# Side-chain changes in a nanobody against an ArnR1-like winged-helix domain

One helical glutamate stood out on the ArnR1-like winged helix-turn-helix domain-containing protein: an acid on a lysine-rich surface, approached by all three complementarity-determining regions (CDRs) of the starting nanobody. All structures and binding effects described here came from computation, and none was tested experimentally.

Target sequence: MLTELDKAVLFTIYKRANKSKKAHFSIEFICKGFPTNQHGFIKRSVEKLRKIGLLYIKPHPSGRSYGLTDEGWELARKLEEKCKTKL

Starting nanobody: QVQLVESGGGLVQAGGSLRLSCAASGSTSSISVMGWYRQAPGKQRELVAVITNLGVIIYADSVEGRSTISSDNAKNTVYLQLSSLKPEDTAVYYCNARDPNRGGYPGEDGYWGQGTQVTVSS

Predicted starting complex, target first:
């Protein structure tokens, strides 16, 4: 049960990874492309995506980083393909 | 620790169907994704179909429209119904279960079954 916001967050991470499956990003960097008043929703969406296995966590001394799992990568790729076929 | 037991593989003629089963046992409460990967001779292992604990389903393009993944939440079991089978579907099919709380990179985490052979003859 993914909302449009969940899909947007997943897709943002996917695009910023730029084909690098090992890329990972802080929550602050993920929020950067969204209005400040939405950052609470983005953070909740990131944790939801992690809990269902579409994102992984890389522990870091300064905080958590997030990357795409194999499953997250495949879903984001399919979302990209659907976007390219729309007019 | 999680153990995965696959069943349902075998020899089938092109155009036929198979239902694969994967039962998870052990410390299964934290598993968030279960599903199927396959590896054909001389090829890399590829995602076939996965289902998350929230019911999100992802199919590989090669099986979309010809496969159905489902889960029995009470039994920690996932099923993959494959239909309209082609010789290209011949591979060892591996069950995979992932725990998102363990961390790590894609392909490095999770539990794997021993695999079940699916052979599609023409």
């Amino acid at each position: 049960m993914l909302t449009e916001l969940d899909k947007a967050v997943l897709f943002t991470i996917y695009k910023r990874a730029n084909k690098s499956k090992k890329a990972h990003f802080s929550i602050e960097f993920i929020c950067k492309g969204f209005p400040t008043n939405q950052h609470g929703f983005i953070k909740r969406s990131v944790e939801k995506l992690r809990k269902i296995g579409l994102l992984y966590i890389k522990p870091h001394p300064s905080g958590r980083s997030y990357g795409l799992t194999d499953e997250g990568w495949e879903l984001a790729r399919k979302l990209e393909e659907k976007c390219k076929t729309k007019l | 620790q999680v153990q995965l037991v696959e069943s349902g593989g075998g020899l089938v003629q092109a155009g036929g169907s198979l239902r694969l089963s994967c039962a998870a046992s052990g410390s299964t409460s934290s598993i968030s994704v279960m599903g199927w990967y396959r590896q054909a001779p001389g090829k890399q292992r590829e995602l076939v179909a996965v289902i998350t604990n929230l019911g999100v389903i992802i199919y590989a393009d090669s099986v979309e429209g010809r496969s159905t993944i489902s889960s029995d939440n009470a039994k920690n079991t996932v099923y993959l119904q494959l239909s309209s089978l082609k010789p290209e579907d011949t591979a060892v099919y591996y069950c995979n279960a992932r725990d998102p709380n363990r961390g790590g990179y894609p392909g490095e985490d999770g539990y794997w079954g021993q695999g079940t052979q699916v052979t599609v003859s023409s």

Numbering is sequential along each chain, without an antibody scheme, making that glutamate the target's Glu71. Every change was made in the nanobody, and each mutant was compared with the parent, the best design up to that point.

## 1. I58L

Ile58 in CDR2 lay against the target's Glu71, Glu74, Leu75 and Lys78. In our computations, I58L was predicted to weaken binding, and it was dropped. The mutant could not be placed reliably on the target, so contacts offered no explanation, although isoleucine's particular shape may have mattered.

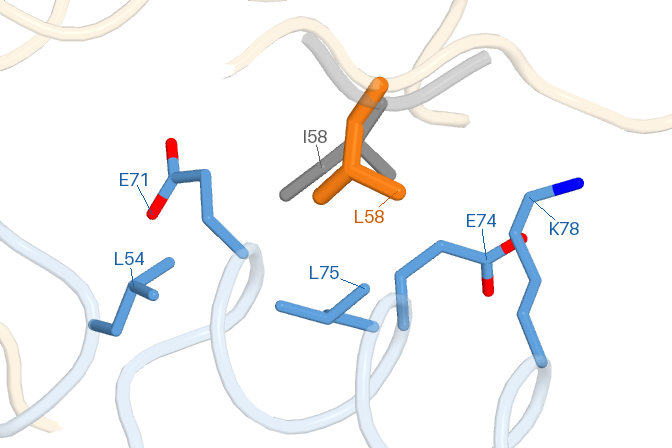
I58L near the target's Glu71, Glu74, Leu75 and Lys78, with the old side chain gray, the new one orange and target residues blue. In every panel, a dashed line is a polar contact in that particular model; the text goes by what most predictions agree on, which may be fewer bonds.

## 2. R98K

Arg98 in CDR3 formed a salt bridge with the target's Glu71. With R98K, predicted affinity rose, and this mutant became the parent. Lysine kept the bridge and also rested against Glu71, perhaps fitting this version of the loop more closely.

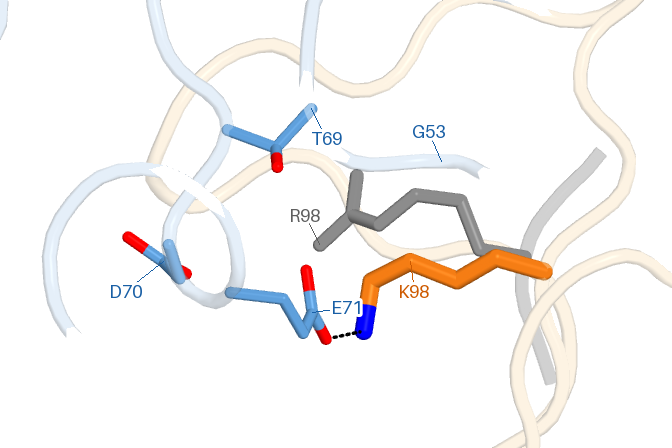
R98K beside the target's Gly53, Thr69, Asp70 and Glu71.

## 3. Y105H

Tyr105 in CDR3 touched the target's strand residues Tyr56 and Lys58. The predicted consequence of Y105H was preserved binding, and the parent stayed. Histidine reached only Tyr56, and the nanobody's Pro106 left the target's Lys21, suggesting that the lost contacts contributed little.

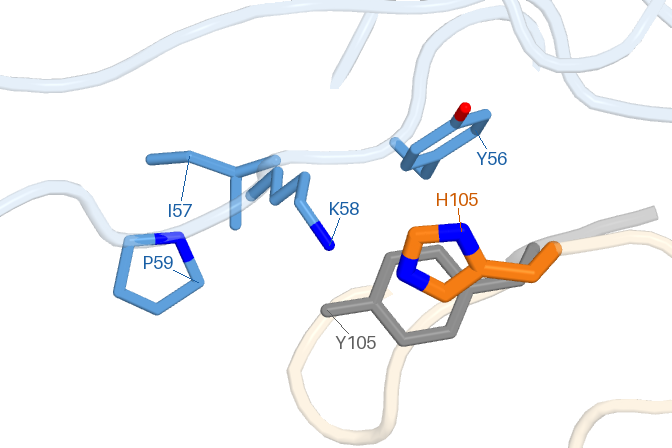
Y105H beside the target's Tyr56 and Lys58.

## 4. I58V and G104V

Ile58 contacted the target's Glu71, Glu74 and Leu75, while Gly104 in CDR3 grazed its Tyr56 and Thr69. When I58V and G104V were introduced, modeled binding weakened, and neither was kept. Val58 no longer reached Glu71, and Val104 met the target's Pro59. Either the shorter side chain at 58 or lost glycine flexibility could have been responsible.

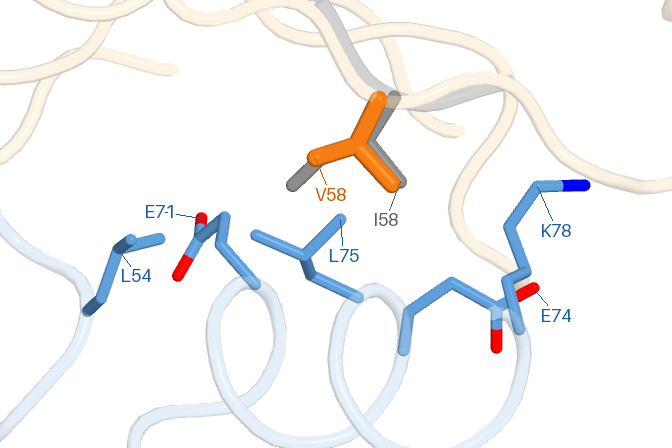
I58V near the target's Glu71, Glu74 and Leu75.

## 5. V33L and P100Y

Val33 in CDR1 sat against the target's Gly53 and Glu71, and Pro100 in CDR3 only brushed its Arg50 and Lys51. V33L with P100Y proved a winner for predicted binding and became the parent. Leu33 kept the same partners, while Tyr100 lay against Lys51 and made a backbone hydrogen bond to Arg50. The nanobody's Leu54 also gained the target's Lys48. Aromatic rings can cover the hydrocarbon stem of lysine, a plausible benefit, although neither change was tested alone.

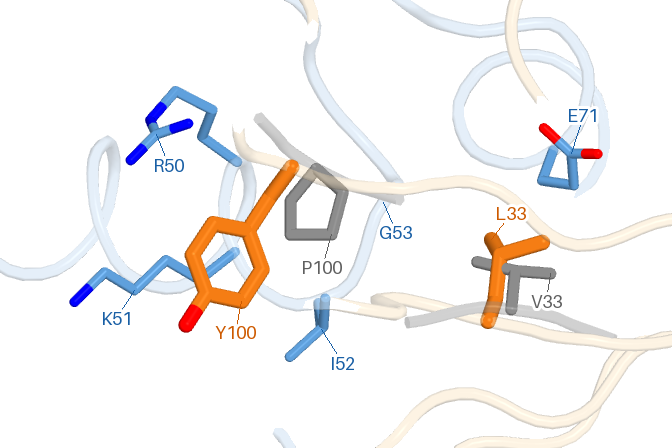
V33L and P100Y with the target's Arg50, Lys51, Gly53 and Glu71.

## 6. L54Y and Y105L

The nanobody's Leu54, in CDR2, touched the target's Lys48 and Ile52, whereas Tyr105 had no persistent partner in this parent. Judged against the parent, the L54Y/Y105L mutant had a looser predicted hold and was discarded. Tyr54 kept both neighbors and hydrogen-bonded to the target's Lys48 and Met1 backbone, while Leu105 reached its Tyr56. These added contacts did not explain the decline.

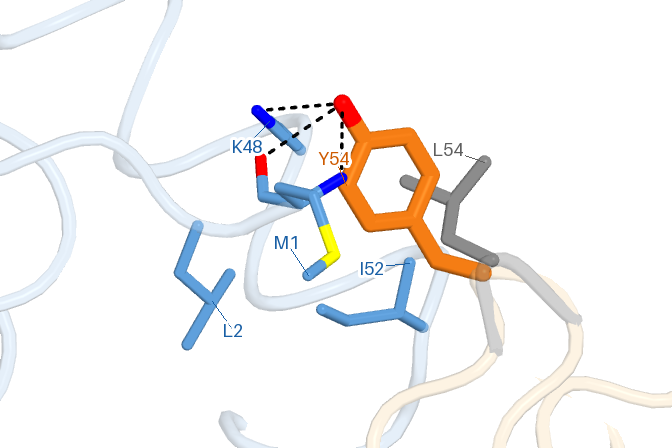
L54Y among the target's Met1, Leu2, Lys48 and Ile52.

## 7. Y100W and G103V

Tyr100 engaged the target's Arg50 and Lys51, while Gly103 in CDR3 had no lasting contact. Y100W with G103V was predicted to leave binding about unchanged, so the parent remained. Trp100 kept the backbone hydrogen bond and lay against both basic residues, and Val103 touched the target's Pro59. The site apparently had room for a larger ring.

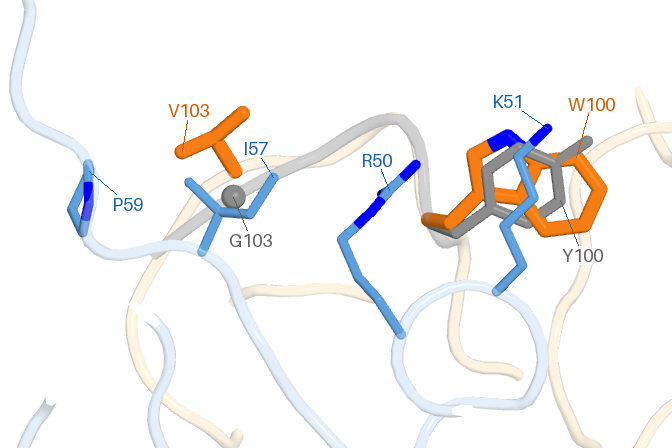
Y100W and G103V near the target's Arg50, Lys51 and Pro59.

## 8. Y100F and Y105D

Y100F altered the ring beside the target's Lys51, and Y105D replaced the unengaged Tyr105. Relative to the parent, computed affinity was essentially neither raised nor lowered, and the pair was not adopted. Phe100 reproduced tyrosine's contacts, suggesting that the hydroxyl was dispensable. Asp105 formed a salt bridge with the target's Lys58, without evident net benefit.

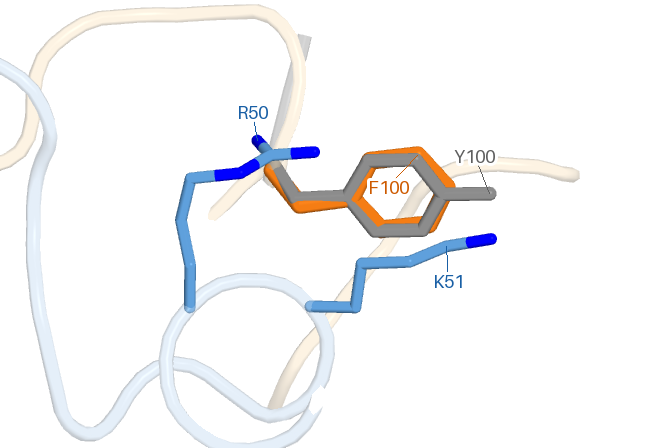
Y100F beside the target's Arg50 and Lys51.

## 9. S32A

Ser32 in CDR1 rested on the target's Ile52. The modeled consequence of S32A was much the same binding, and serine was retained. Alanine made the same contact, so the hydroxyl probably added little against this nonpolar neighbor.

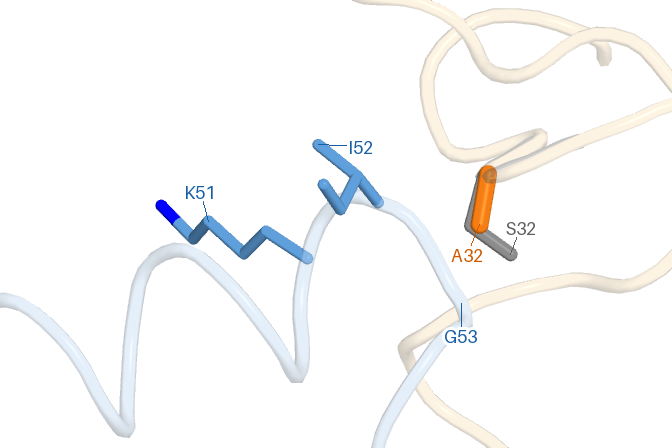
S32A beside the target's Lys51, Ile52 and Gly53.

## 10. N96Y and K98R

Asn96 in CDR3 was at the fringe of the target's Glu71, which Lys98 touched and salt-bridged. When N96Y and K98R were introduced, predicted binding improved, and this mutant became the parent. Tyr96 remained peripheral, while Arg98 kept the bridge and lay against the target's Gly53 and Thr69. The nanobody's Pro106 gained the target's Lys21 and Lys22. Because lysine had earlier outperformed arginine, the gain may have come from Tyr96 or from arginine suiting the altered loop.

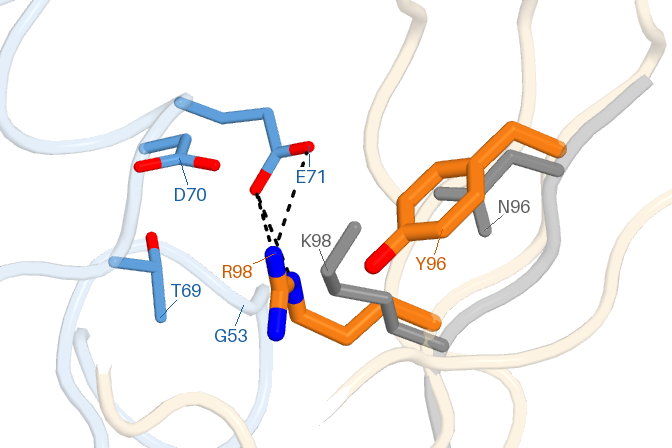
K98R and N96Y near the target's Gly53, Thr69 and Glu71.

## 11. S32V and R98Y

Ser32 touched the target's Ile52, and Arg98 its Gly53, Thr69 and Glu71. S32V with R98Y was a loser for predicted binding and was set aside. Tyr98 retained Gly53 and Thr69 but could not form the salt bridge. Val32 added the target's Lys51, while the nanobody's Asn53 lost Ile52. The missing charge was a likely cause, though valine may have contributed.

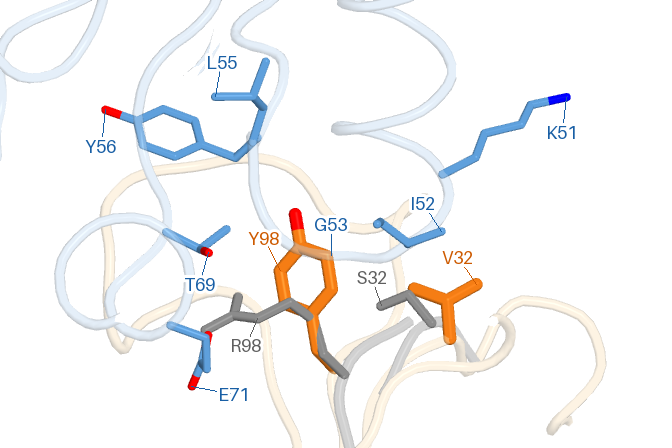
R98Y and S32V with the target's Lys51, Ile52, Gly53, Thr69 and Glu71.

## 12. P106E

Pro106 in CDR3 lay against the target's loop residues Lys21 and Lys22. The P106E mutant's modeled hold was about as firm as the parent's, and proline stayed. Glu106 salt-bridged the target's Lys58, while the nanobody's Tyr105 lost Tyr56 and Lys58 on that strand. Gain and loss may have canceled.

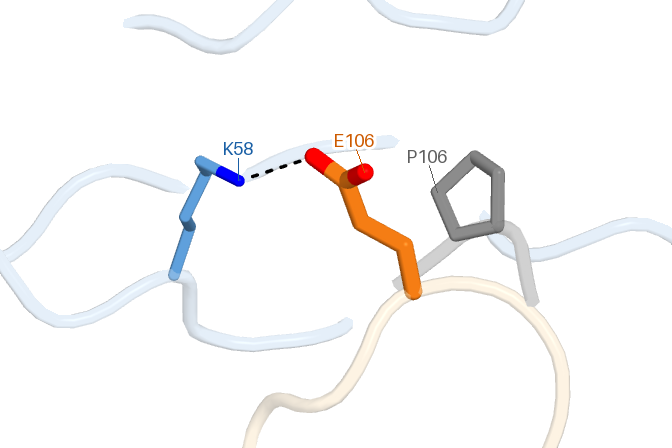
P106E near the target's Lys58, with the old binder laid onto the new pose.

## 13. Y96N and Y100P

Tyr96 skirted the target's Glu71, and Tyr100 covered its Arg50 and Lys51. Restoring the starting residues through Y96N and Y100P was predicted to weaken binding, so both tyrosines stayed. Asn96 and Pro100 kept the same partners, leaving the decline largely unexplained by contacts. At least one tyrosine evidently helped, perhaps by shaping CDR3.

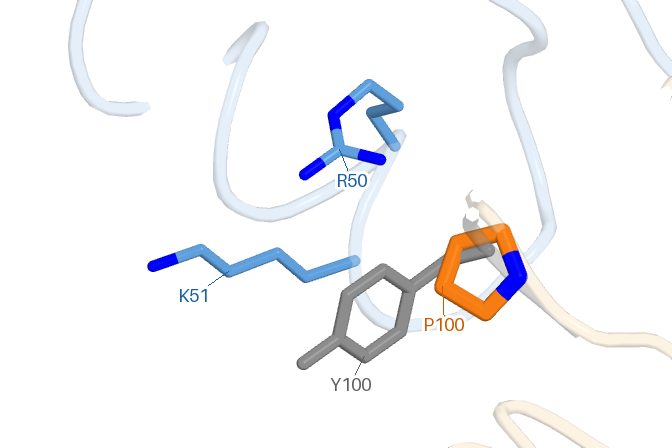
Y100P beside the target's Arg50 and Lys51.

## 14. V50L

Val50 in CDR2 abutted the target's Glu71. With V50L, predicted affinity fell below the parent's, and valine was kept. Leu50 still touched Glu71, but the nanobody's Ile58 lost the target's Glu71 and Glu74. The extra bulk may have pushed this neighbor off the helix.

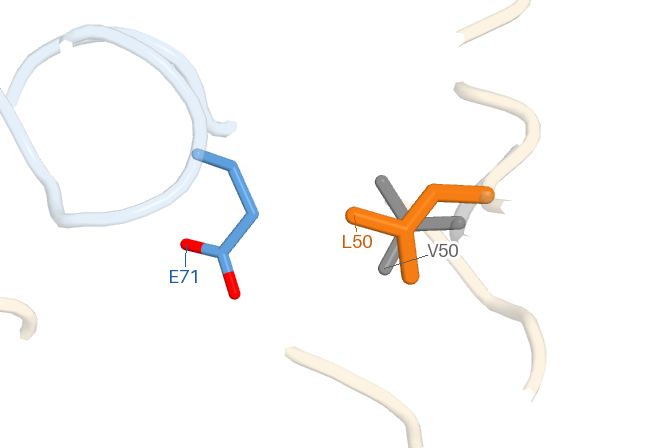
V50L beside the target's Glu71.

## 15. L33V and Y100P

Leu33 contacted the target's Gly53 and Glu71, and Tyr100 its Arg50 and Lys51. The computed consequence of L33V with Y100P was weakened binding, and the reversion was rejected. Val33 kept its partners, but Pro100 lost the backbone hydrogen bond and only skimmed the basic pair. Both reversions containing Pro100 had thus fared worse, consistent with a useful ring there but not isolating its effect.

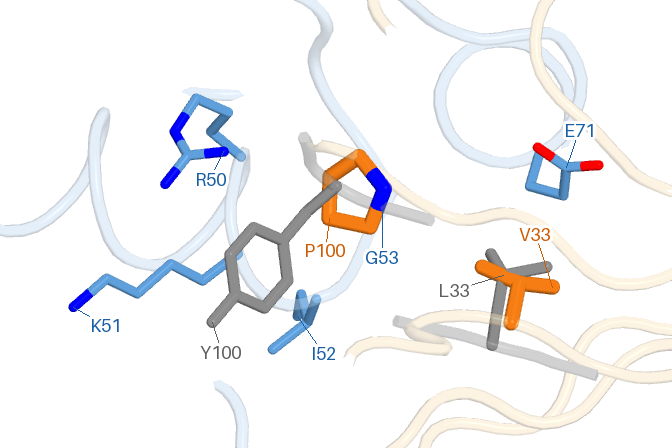
L33V and Y100P with the target's Arg50, Lys51, Gly53 and Glu71.

## 16. R98P

Arg98 lay across the target's Gly53 and Thr69 and paired with its Glu71. When R98P was introduced, modeled binding weakened, and arginine was retained. Pro98 made no stable contact, and the nanobody's Tyr100 moved from the target's Arg50 and Lys51 to Gly53, Tyr56 and Thr69. Proline probably cost both the charge pair and the loop's shape.

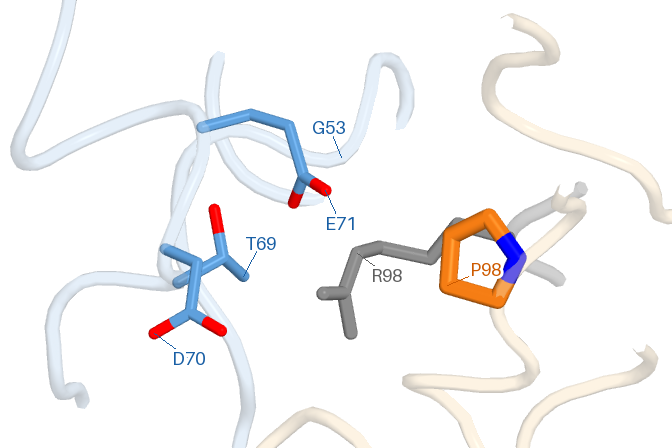
R98P near the target's Gly53, Thr69 and Glu71.

## 17. R98P and E108Q

R98P again replaced the partner of the target's Glu71, now alongside E108Q at a CDR3 position without regular target contact. The pair was a loser in predicted binding and was not carried forward. Pro98 remained disengaged, and Gln108 just grazed the target's Asp70. The nanobody's Tyr100 again left the basic pair, hydrogen-bonding to Glu71, which apparently could not substitute for the salt bridge.

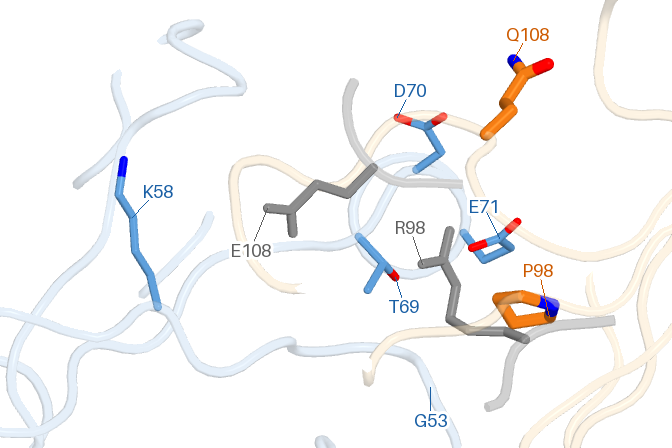
R98P and E108Q near the target's Lys58, Asp70 and Glu71.

## 18. S32V and P106W

Ser32 touched the target's Ile52, and Pro106 its Lys21 and Lys22. Judged against the parent, the S32V/P106W mutant had a looser predicted hold and was dropped. Val32 again added the target's Lys51, while Trp106 lay on its Tyr56 and Lys58 and formed a backbone hydrogen bond with Ile57. The nanobody's Tyr105 lost that strand, and Tyr100 lost its hydrogen bond. Tryptophan may have displaced the loop, but Val32, present in two unfavorable mutants, was also suspect.

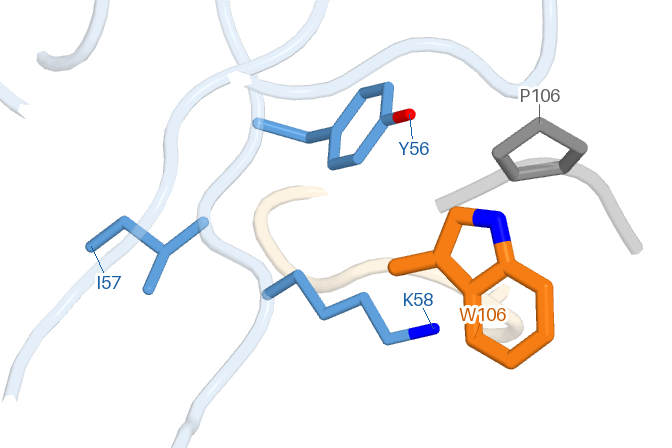
P106W beside the target's Tyr56, Ile57 and Lys58, with the old binder laid onto the new pose.

## The final design and what the target favored

The best design was mutant 10, which differed from the start by V33L, N96Y and P100Y. Its predicted binding was far better than the starting nanobody's, and its interface was modeled with confidence.

Final nanobody: QVQLVESGGGLVQAGGSLRLSCAASGSTSSISLMGWYRQAPGKQRELVAVITNLGVIIYADSVEGRSTISSDNAKNTVYLQLSSLKPEDTAVYYCYARDYNRGGYPGEDGYWGQGTQVTVSS

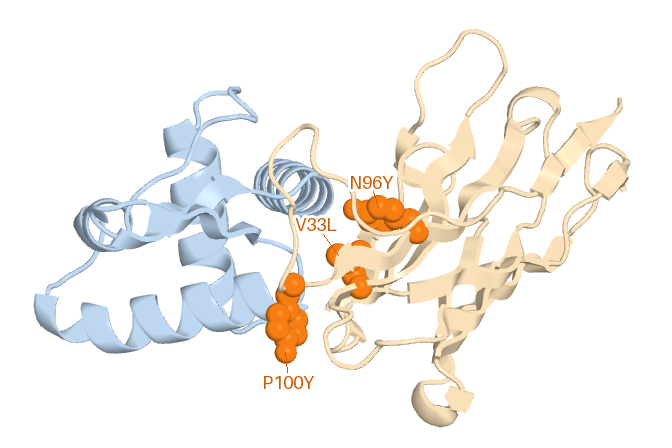
The final complex, with the target pale blue, the binder pale orange and side chains that differ from the start as orange spheres.

The predictions favored a positive charge at nanobody position 98, facing the target's Glu71, with either lysine or arginine ahead depending on the accompanying residues. Around that glutamate, the best design placed Leu33, a hydrogen bond from Tyr37, and the β-branched Val50 and Ile58. Tyr96 belonged to the favored combination despite little direct contact.

Against the target's Arg50 and Lys51, the predictions favored an aromatic residue at nanobody position 100, with tyrosine, phenylalanine and tryptophan appearing comparable. The target's Ile52 was suited by a small residue at 32 and was also covered by the nanobody's Leu54. Framework residues Asp61 and Glu64 supplied salt bridges to the target's Arg77 and Lys78 patch, but were never varied. Positions 105 and 106 tolerated some substitution, and acids there reached the target's Lys58 without clear gain.

The models argued against leucine at 50 or 58 and proline at 98. Less certainly, because they were tested only in pairs, they disfavored valine at 32 or 58, tyrosine at 54 or 98, proline at 100 and tryptophan at 106. Overall, they favored preserving the charge pair and close fit around the target's Glu71 over adding contacts at the edges.